User: What surface does this minibinder cover on its target, a cutinase from Marasmiineae?

Target: MAPVERRATVQCADVMVFFARGTTEPAPIGTIVGPPLKAALQRELGSQTMSFQGVDYSANVAGFLQGGDKQGSRTMADDITNAANSCPNAKIVTAGYSQGGQLVHNSAELLSPDVVSRINAAVIFVG

Starting binder: MKKPEFKSLEDLKKFLEEFASKSENSDDKFAEIIFRIASAFPNAEFWVKPKDGVFLYSPDGGKVLSFEEFLKEL

Backbone model:
């Protein structure tokens, strides 16, 4: 009955980006903002390592109309908290496009003050 | 550091470039990188945290805000 690792443990990187895609965009990071943002960051970081992770959420219209998917907002907060706790040297970026921007806002309100202090940048792209 | 006031994105960009170039702090350099990348996208609103301050970009110019104040602007 020894536990078997069923999912990836947090893999620390020098820069850890949590990106919430827009309404109706394909997982994990959409097509309009996620890919070009990831590419631009990768170019600028040189030899620094980067994790660019999409938030696991449905990205549906109902969530947008409710002011941001509630489960997605909690998931984003959990992802950021896990990174802050597990990776003390990481630079943390929270980012979102369209409904994903609502998730940036909503998830930040769920974070402890200590975790908020670990965020180096927040970027919201309005659609 | 004093709370800077900026009239345009160009003024904020020049401030951050000079600030980062004089600093050996990685957070200051990272803030400038994020600013440059984000400002190249249309309709981005962003907040970056150099070591001694915080900056908010907007189309009308930058503000210096805490993260919580930035969230209130959204």
């Amino acid at each position: 009955m020894a536990p078997v690792e069923r999912r990836a443990t947090v893999q620390c990187a020098d820069v850890m980006v949590f990106f919430a895609r827009g309404t109706t965009e394909p997982a994990p990071i959409g097509t309009i903002v996620g890919p070009p943002l990831k590419a631009a960051l990768q170019r600028e970081l040189g030899s620094q390592t980067m994790s660019f992770q999409g938030v696991d959420y449905s990205a549906n219209v109902a969530g947008f109309l409710q002011g941001g998917d509630k489960q997605g907002s909690r998931t984003m907060a959990d992802d950021i908290t896990n990174a802050a706790n597990s990776c003390p040297n990481a630079k943390i970026v929270t980012a979102g496009y369209s409904q994903g921007g609502q998730l940036v806002h909503n998830s930040a309100e769920l974070l402890s003050p200590d975790v908020v202090s670990r965020i180096n940048a927040a970027v919201i792209f309005v659609g | 550091m004093k709370k800077p006031e900026f009239k345009s994105l160009e003024d904020l960009k020049k401030f951050l470039e000079e600030f980062a170039s004089k600093s050996e702090n990685s957070d200051d350099k990272f803030a400038e990188i994020i600013f440059r990348i984000a400002s190249a996208f249309p309709n981005a609103e962003f907040w970056v945290k150099p070591k001694d301050g915080v900056f908010l970009y907007s189309p009308d110019g930058g503000k210096v805000l805490s993260f919580e104040e930035f969230l209130k602007e959204l």

Reply: It covers a largely hydrophobic patch formed by the target's strand A121 to F125 and the helix carrying L37, L41 and E44, with polar K91 and N120 at the rim. The binder pairs its first strand with that strand and lays its second helix alongside. All structures and binding effects here are computed, not measured.

User: Should I expect the binder swaps I37->V and P50->L to boost binding?

Reply: Yes, a boost is predicted, and this design becomes the incumbent. In the second helix, the smaller valine keeps isoleucine's contacts with target A40, L41 and E44. Binder position 50 has no stable target contact either way, but nearby V48 gains one with target A121. Removing proline may relax the first strand, though either swap could be responsible.

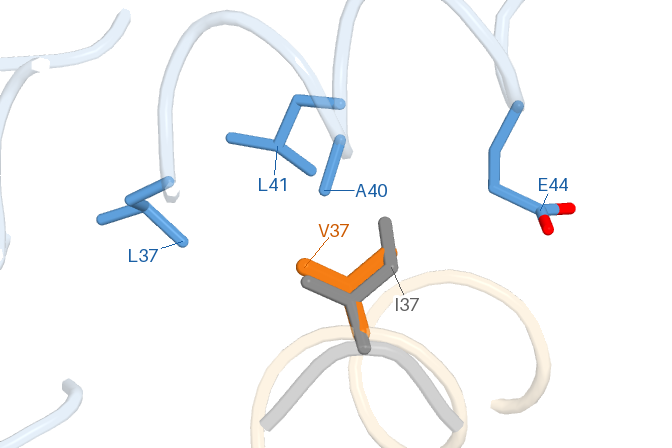
I37->V beside target L37, A40, L41 and E44, with the old side chain gray, the new one orange and target residues blue. The close-ups each come from a single predicted structure, whose polar contacts are dashed; the text counts only contacts that most of the models share.

User: Good or bad for binding: S26->Q with I34->L?

Reply: Bad, by prediction, so the incumbent stays. In the second helix, serine's hydrogen bond to target K91 gives way to a glancing glutamine contact, while leucine rests on target A121 as isoleucine does. The longer glutamine or leucine's different branching may fit less well.

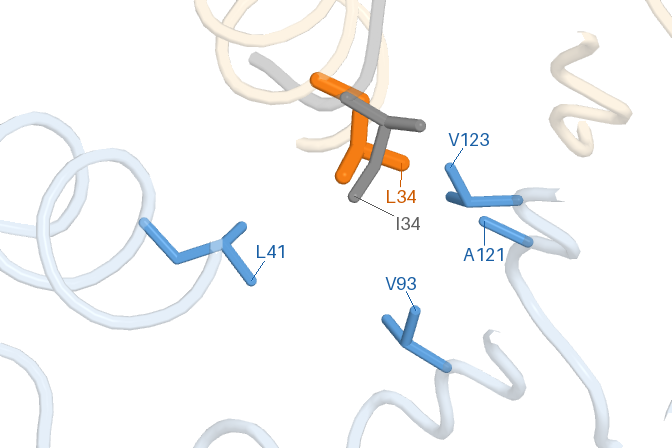
I34->L with target L41, V93, A121 and V123.

User: Is the interaction likely to be reinforced by F19->Y, E24->K and E32->L?

Reply: Yes, it is predicted to be reinforced, and all three join the incumbent. These positions, in the first helix, a loop and the second helix, have no lasting target contact before or after. Elsewhere, binder I33 gains target L45, and binder R36 loses its salt bridge to target E44. The contacts offer no clear explanation.

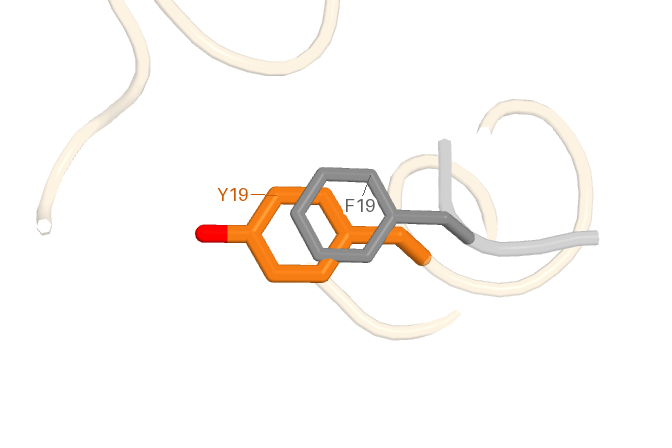
F19->Y, with no target residue near enough to draw.

User: Should I expect F30->G, V37->W and K49->Q to boost binding?

Reply: No, expect a large decline. The variant cannot be placed reliably, so its contacts are unknown. In the incumbent, F30 lies against target V15, K91, V93 and N120, V37 meets the target helix, and K49 bonds to target S117 and N120. Glycine probably leaves a cavity and tryptophan may crowd the helix, but the effects are inseparable.

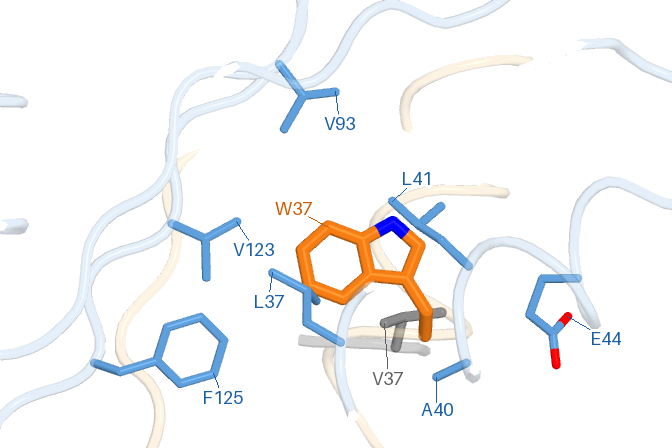
V37->W amid target L37, A40, L41, E44 and F125.

User: Good or bad for binding: D27->N, F30->Y and L71->P?

Reply: Bad, the predictions say. Asparagine hydrogen-bonds to target K91 and N120 but lacks the charge for aspartate's salt bridge with K91. Tyrosine leaves target V93 and N120 for L45 and a hydrogen bond to Q48. Proline loses leucine's contact with target V116 and may distort the binder's third helix.

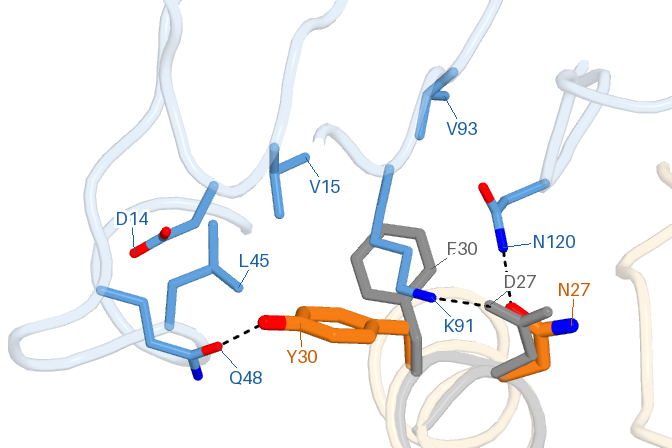
F30->Y and D27->N with target V15, Q48, K91, V93 and N120.

User: Are F41->M, F67->K and L71->N likely to reinforce the interaction?

Reply: No, it is predicted to stay about as is, and the incumbent holds. In a binder loop, flexible, nonpolar methionine keeps phenylalanine's contacts with target P36, L37 and F125 and adds V33. The polar replacements in the third helix let go of target S117 and V116. Either those contacts matter little or gains elsewhere offset them.

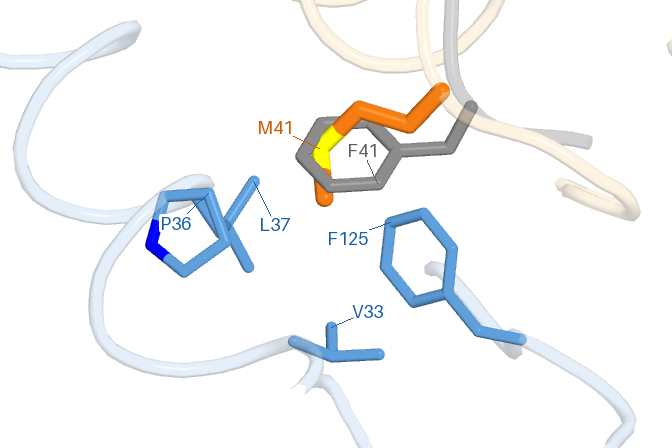
F41->M with target V33, P36, L37 and F125.

User: Should I expect a boost from W47->F and K49->N?

Reply: No, expect a steep decline. Both first-strand positions keep their backbone pairing, but the smaller phenylalanine loses tryptophan's contact with target I119. Asparagine bonds to the backbone of target I119, whereas lysine reaches that of S117. Side-chain reach seems to matter here.

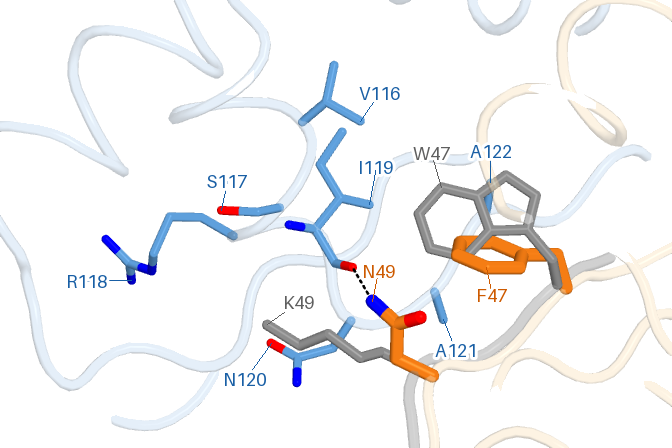
W47->F and K49->N along target V116 to A122.

User: Good or bad for binding: K49->N with F67->S?

Reply: Bad, as modelled. Asparagine again trades the bond to target S117 for one to I119, and here it also stops packing against N120. Serine loses phenylalanine's contact with target S117. Both swaps withdraw from the same residue, which may explain the decline.

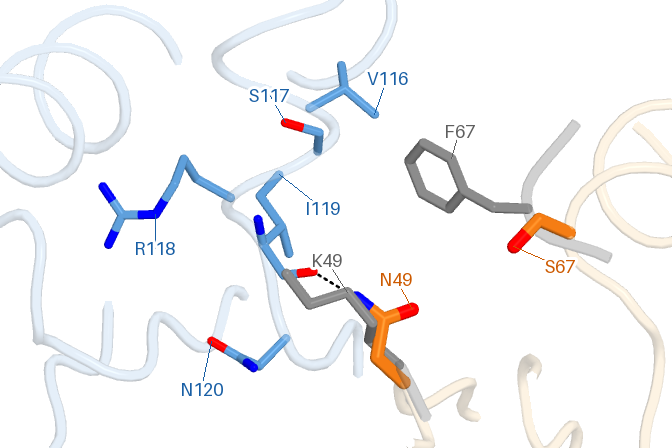
K49->N and F67->S along target V116 to N120.

User: Is the interaction likely to be reinforced by F41->L and W47->F?

Reply: No, it is predicted to be undermined. Leucine keeps target L37 and F125 but misses P36, and phenylalanine again falls short of target I119. Both remain hydrophobic, so the cost plausibly comes from covering less surface.

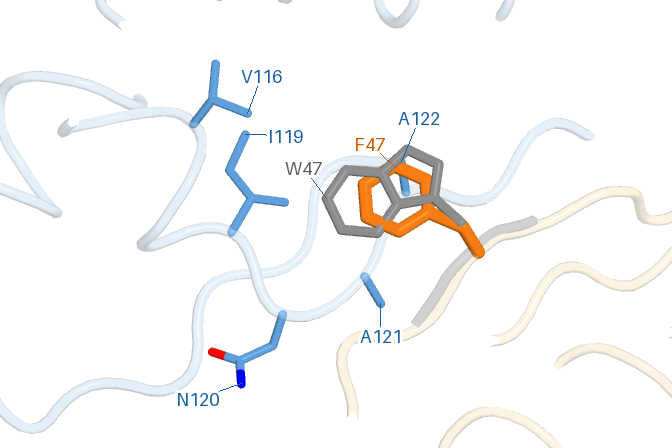
W47->F with target I119, A121 and A122.

User: Should I expect I33->H, W47->I and K49->L to boost binding?

Reply: No, expect a large drop. Histidine gains a hydrogen bond to target E44 but loses L45. Isoleucine gives up target I119 and A121, touching A122 and I124. Leucine lies against target I119 to A121 without lysine's hydrogen bonds to S117 and N120. The new contacts apparently cannot replace the strand's original grip.

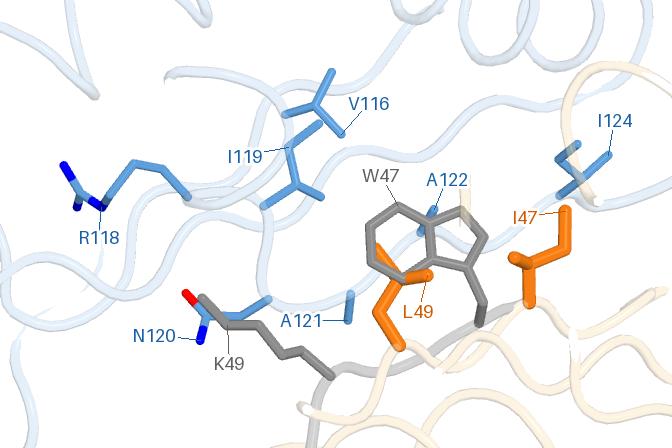
W47->I and K49->L with target I119, N120, A121, A122 and I124.

User: Good or bad for binding: N43->G, W47->F and F67->R?

Reply: Bad, according to the computation. The incumbent's loop residue N43 has a backbone hydrogen bond to target V126, whereas glycine only grazes I124 and V126. Phenylalanine keeps just the backbone bond to target A122, and arginine loses target S117. Loosening at several points probably adds up.

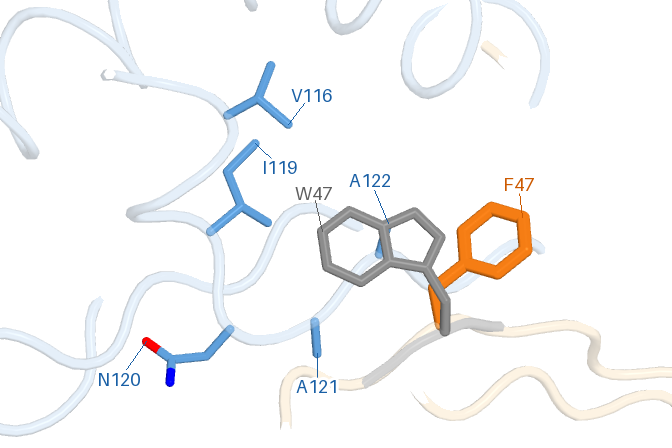
W47->F near target V116, I119 and A122.

User: Are F30->Q, I33->H and N43->V likely to reinforce the interaction?

Reply: No, expect it to be undermined. Glutamine and histidine hydrogen-bond to target Q48 and E44 respectively, but packing against V15, V93, N120 and L45 disappears. Valine exchanges the backbone bond to target V126 for contacts with V123 and F125. Polar bonds may be poor compensation for the second helix's hydrophobic packing.

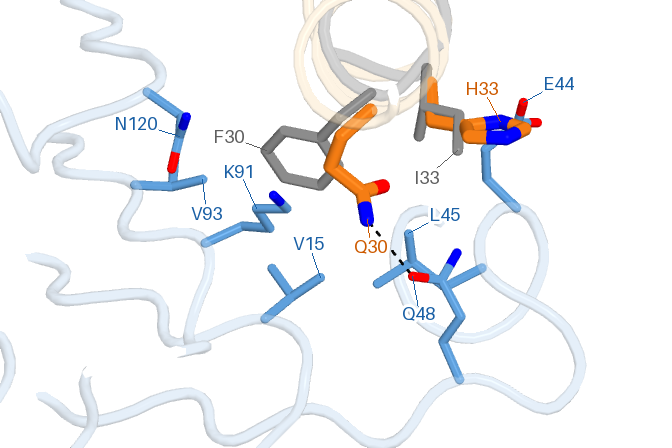
F30->Q and I33->H with target V15, E44, L45, Q48 and V93.

User: Should I expect F30->D and F46->M to boost binding?

Reply: No, expect a decline. Aspartate forms a salt bridge with target K91 and a hydrogen bond with Q48, yet abandons V15, V93 and N120. In the first strand, methionine preserves the contact with target V123. Losing the ring at binder position 30 is a plausible cause, though this trial does not isolate it.

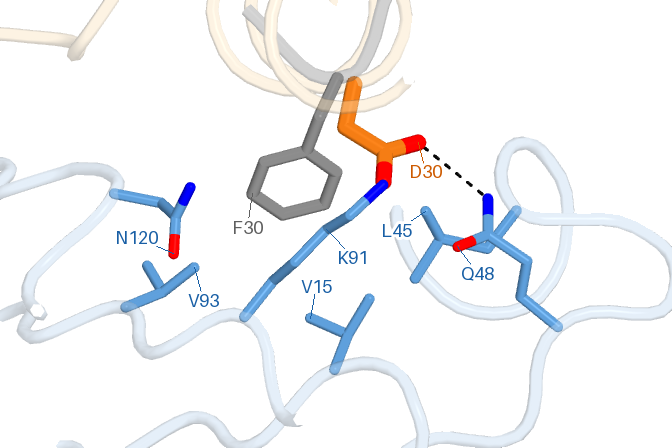
F30->D with target V15, Q48, K91 and V93.

User: Good or bad for binding: K49->Y with L71->I?

Reply: Bad, by a wide predicted margin. Tyrosine keeps the backbone bond to target N120 and leans on S117 and I119, but lacks lysine's hydrogen bond to S117. Isoleucine loses target V116. Binder W47 also loses target A121, suggesting that the bulky tyrosine disturbs its neighbor.

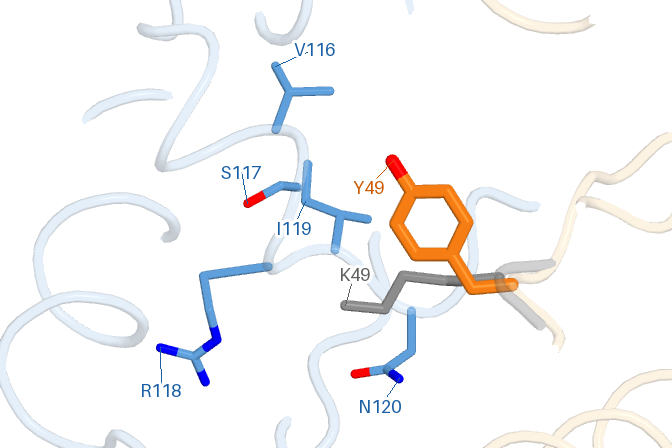
K49->Y along target V116 to N120.

User: Is the interaction likely to be reinforced by F46->N and W47->F?

Reply: No, the prediction is that they undermine it. Binder F46 packs against target V123, which asparagine merely brushes, and phenylalanine at binder position 47 loses target I119 and A121. This nonpolar stretch of the target seems to prefer fuller hydrophobic cover.

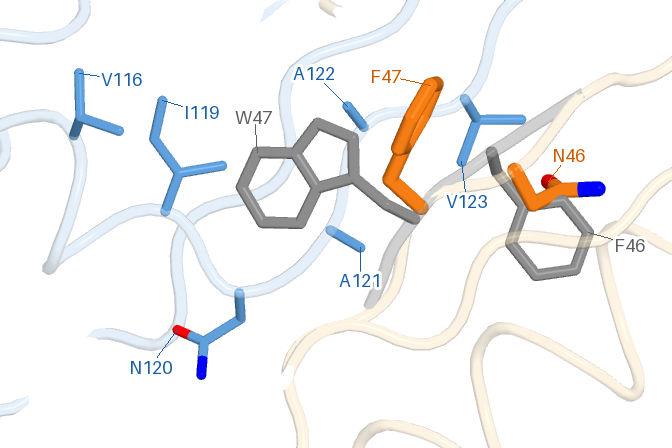
W47->F and F46->N with target I119, A121, A122 and V123.

User: Should I expect a boost from K3->F and S26->A?

Reply: No, expect essentially no change, so neither is kept. Binder loop position 3 makes no lasting target contact either way. Alanine loses serine's hydrogen bond to target K91, so that bond may be dispensable, although the returning salt bridge between binder R36 and target E44 could mask a cost.

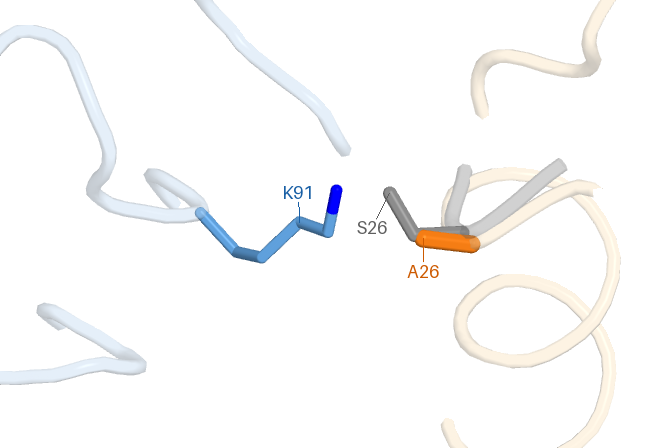
S26->A beside target K91.

User: Good or bad for binding: L12->A with F55->A?

Reply: Good, by prediction, and this design becomes the incumbent. The positions sit in the binder's first helix and second strand, and neither engages the target consistently before or after. Smaller side chains might let the fold settle differently, but the contacts do not explain the gain.

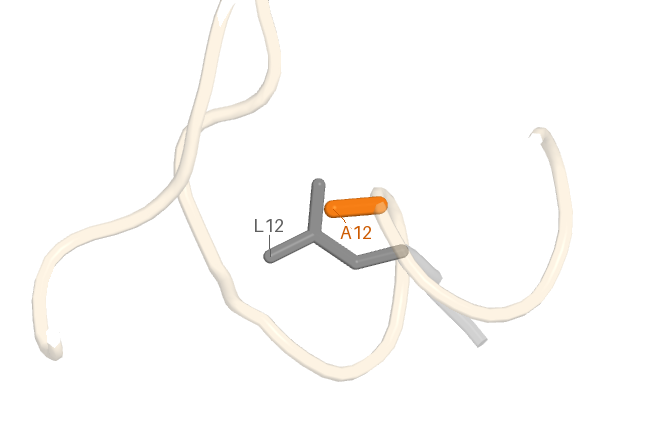
L12->A, with no target residue near enough to draw.

User: Which design comes out best overall?

Reply: The best is this one: MKKPEFKSLEDAKKFLEEYASKSKNSDDKFALIIFRVASAFPNAEFWVKLKDGVALYSPDGGKVLSFEEFLKEL

It carries I37->V, P50->L, F19->Y, E24->K, E32->L, L12->A and F55->A. Its predicted binding is far better than the starting design's, and its interface is modelled with confidence. Of these positions, only 37 steadily touches the target.

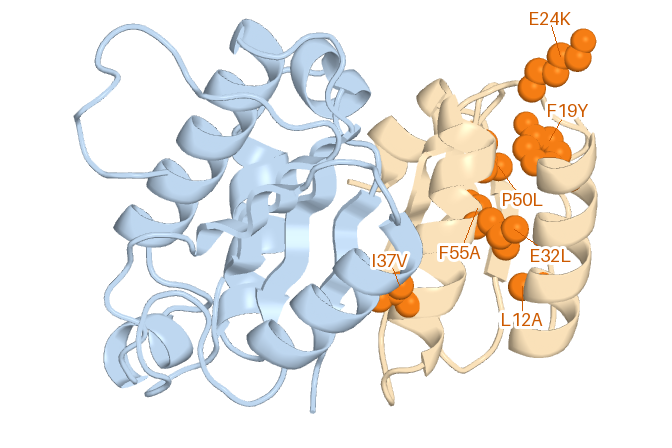
The final complex, with the target pale blue, the binder pale orange and side chains that differ from the start as orange spheres.

User: What does this target want from a binder?

Reply: The predictions favor a binder strand paired with the target's backbone at N120, A122 and I124. It carries a hydrophobic residue at 46 for target V123, tryptophan at 47 to reach target I119, and lysine at 49 to bond with target S117.

On the binder's second helix, they favor phenylalanine at 30 against target V15 and V93, an acidic residue at 27 beside target K91, and compact hydrophobic side chains at 33, 34 and 37. Binder position 41 suits phenylalanine, or perhaps methionine, covering target P36, L37 and F125.

Because the swaps come in groups, these preferences are inferences. The predictions argue most consistently against shrinking binder W47, replacing K49, or trading F30's packing for polar bonds, while leaving room for gains away from the contact surface.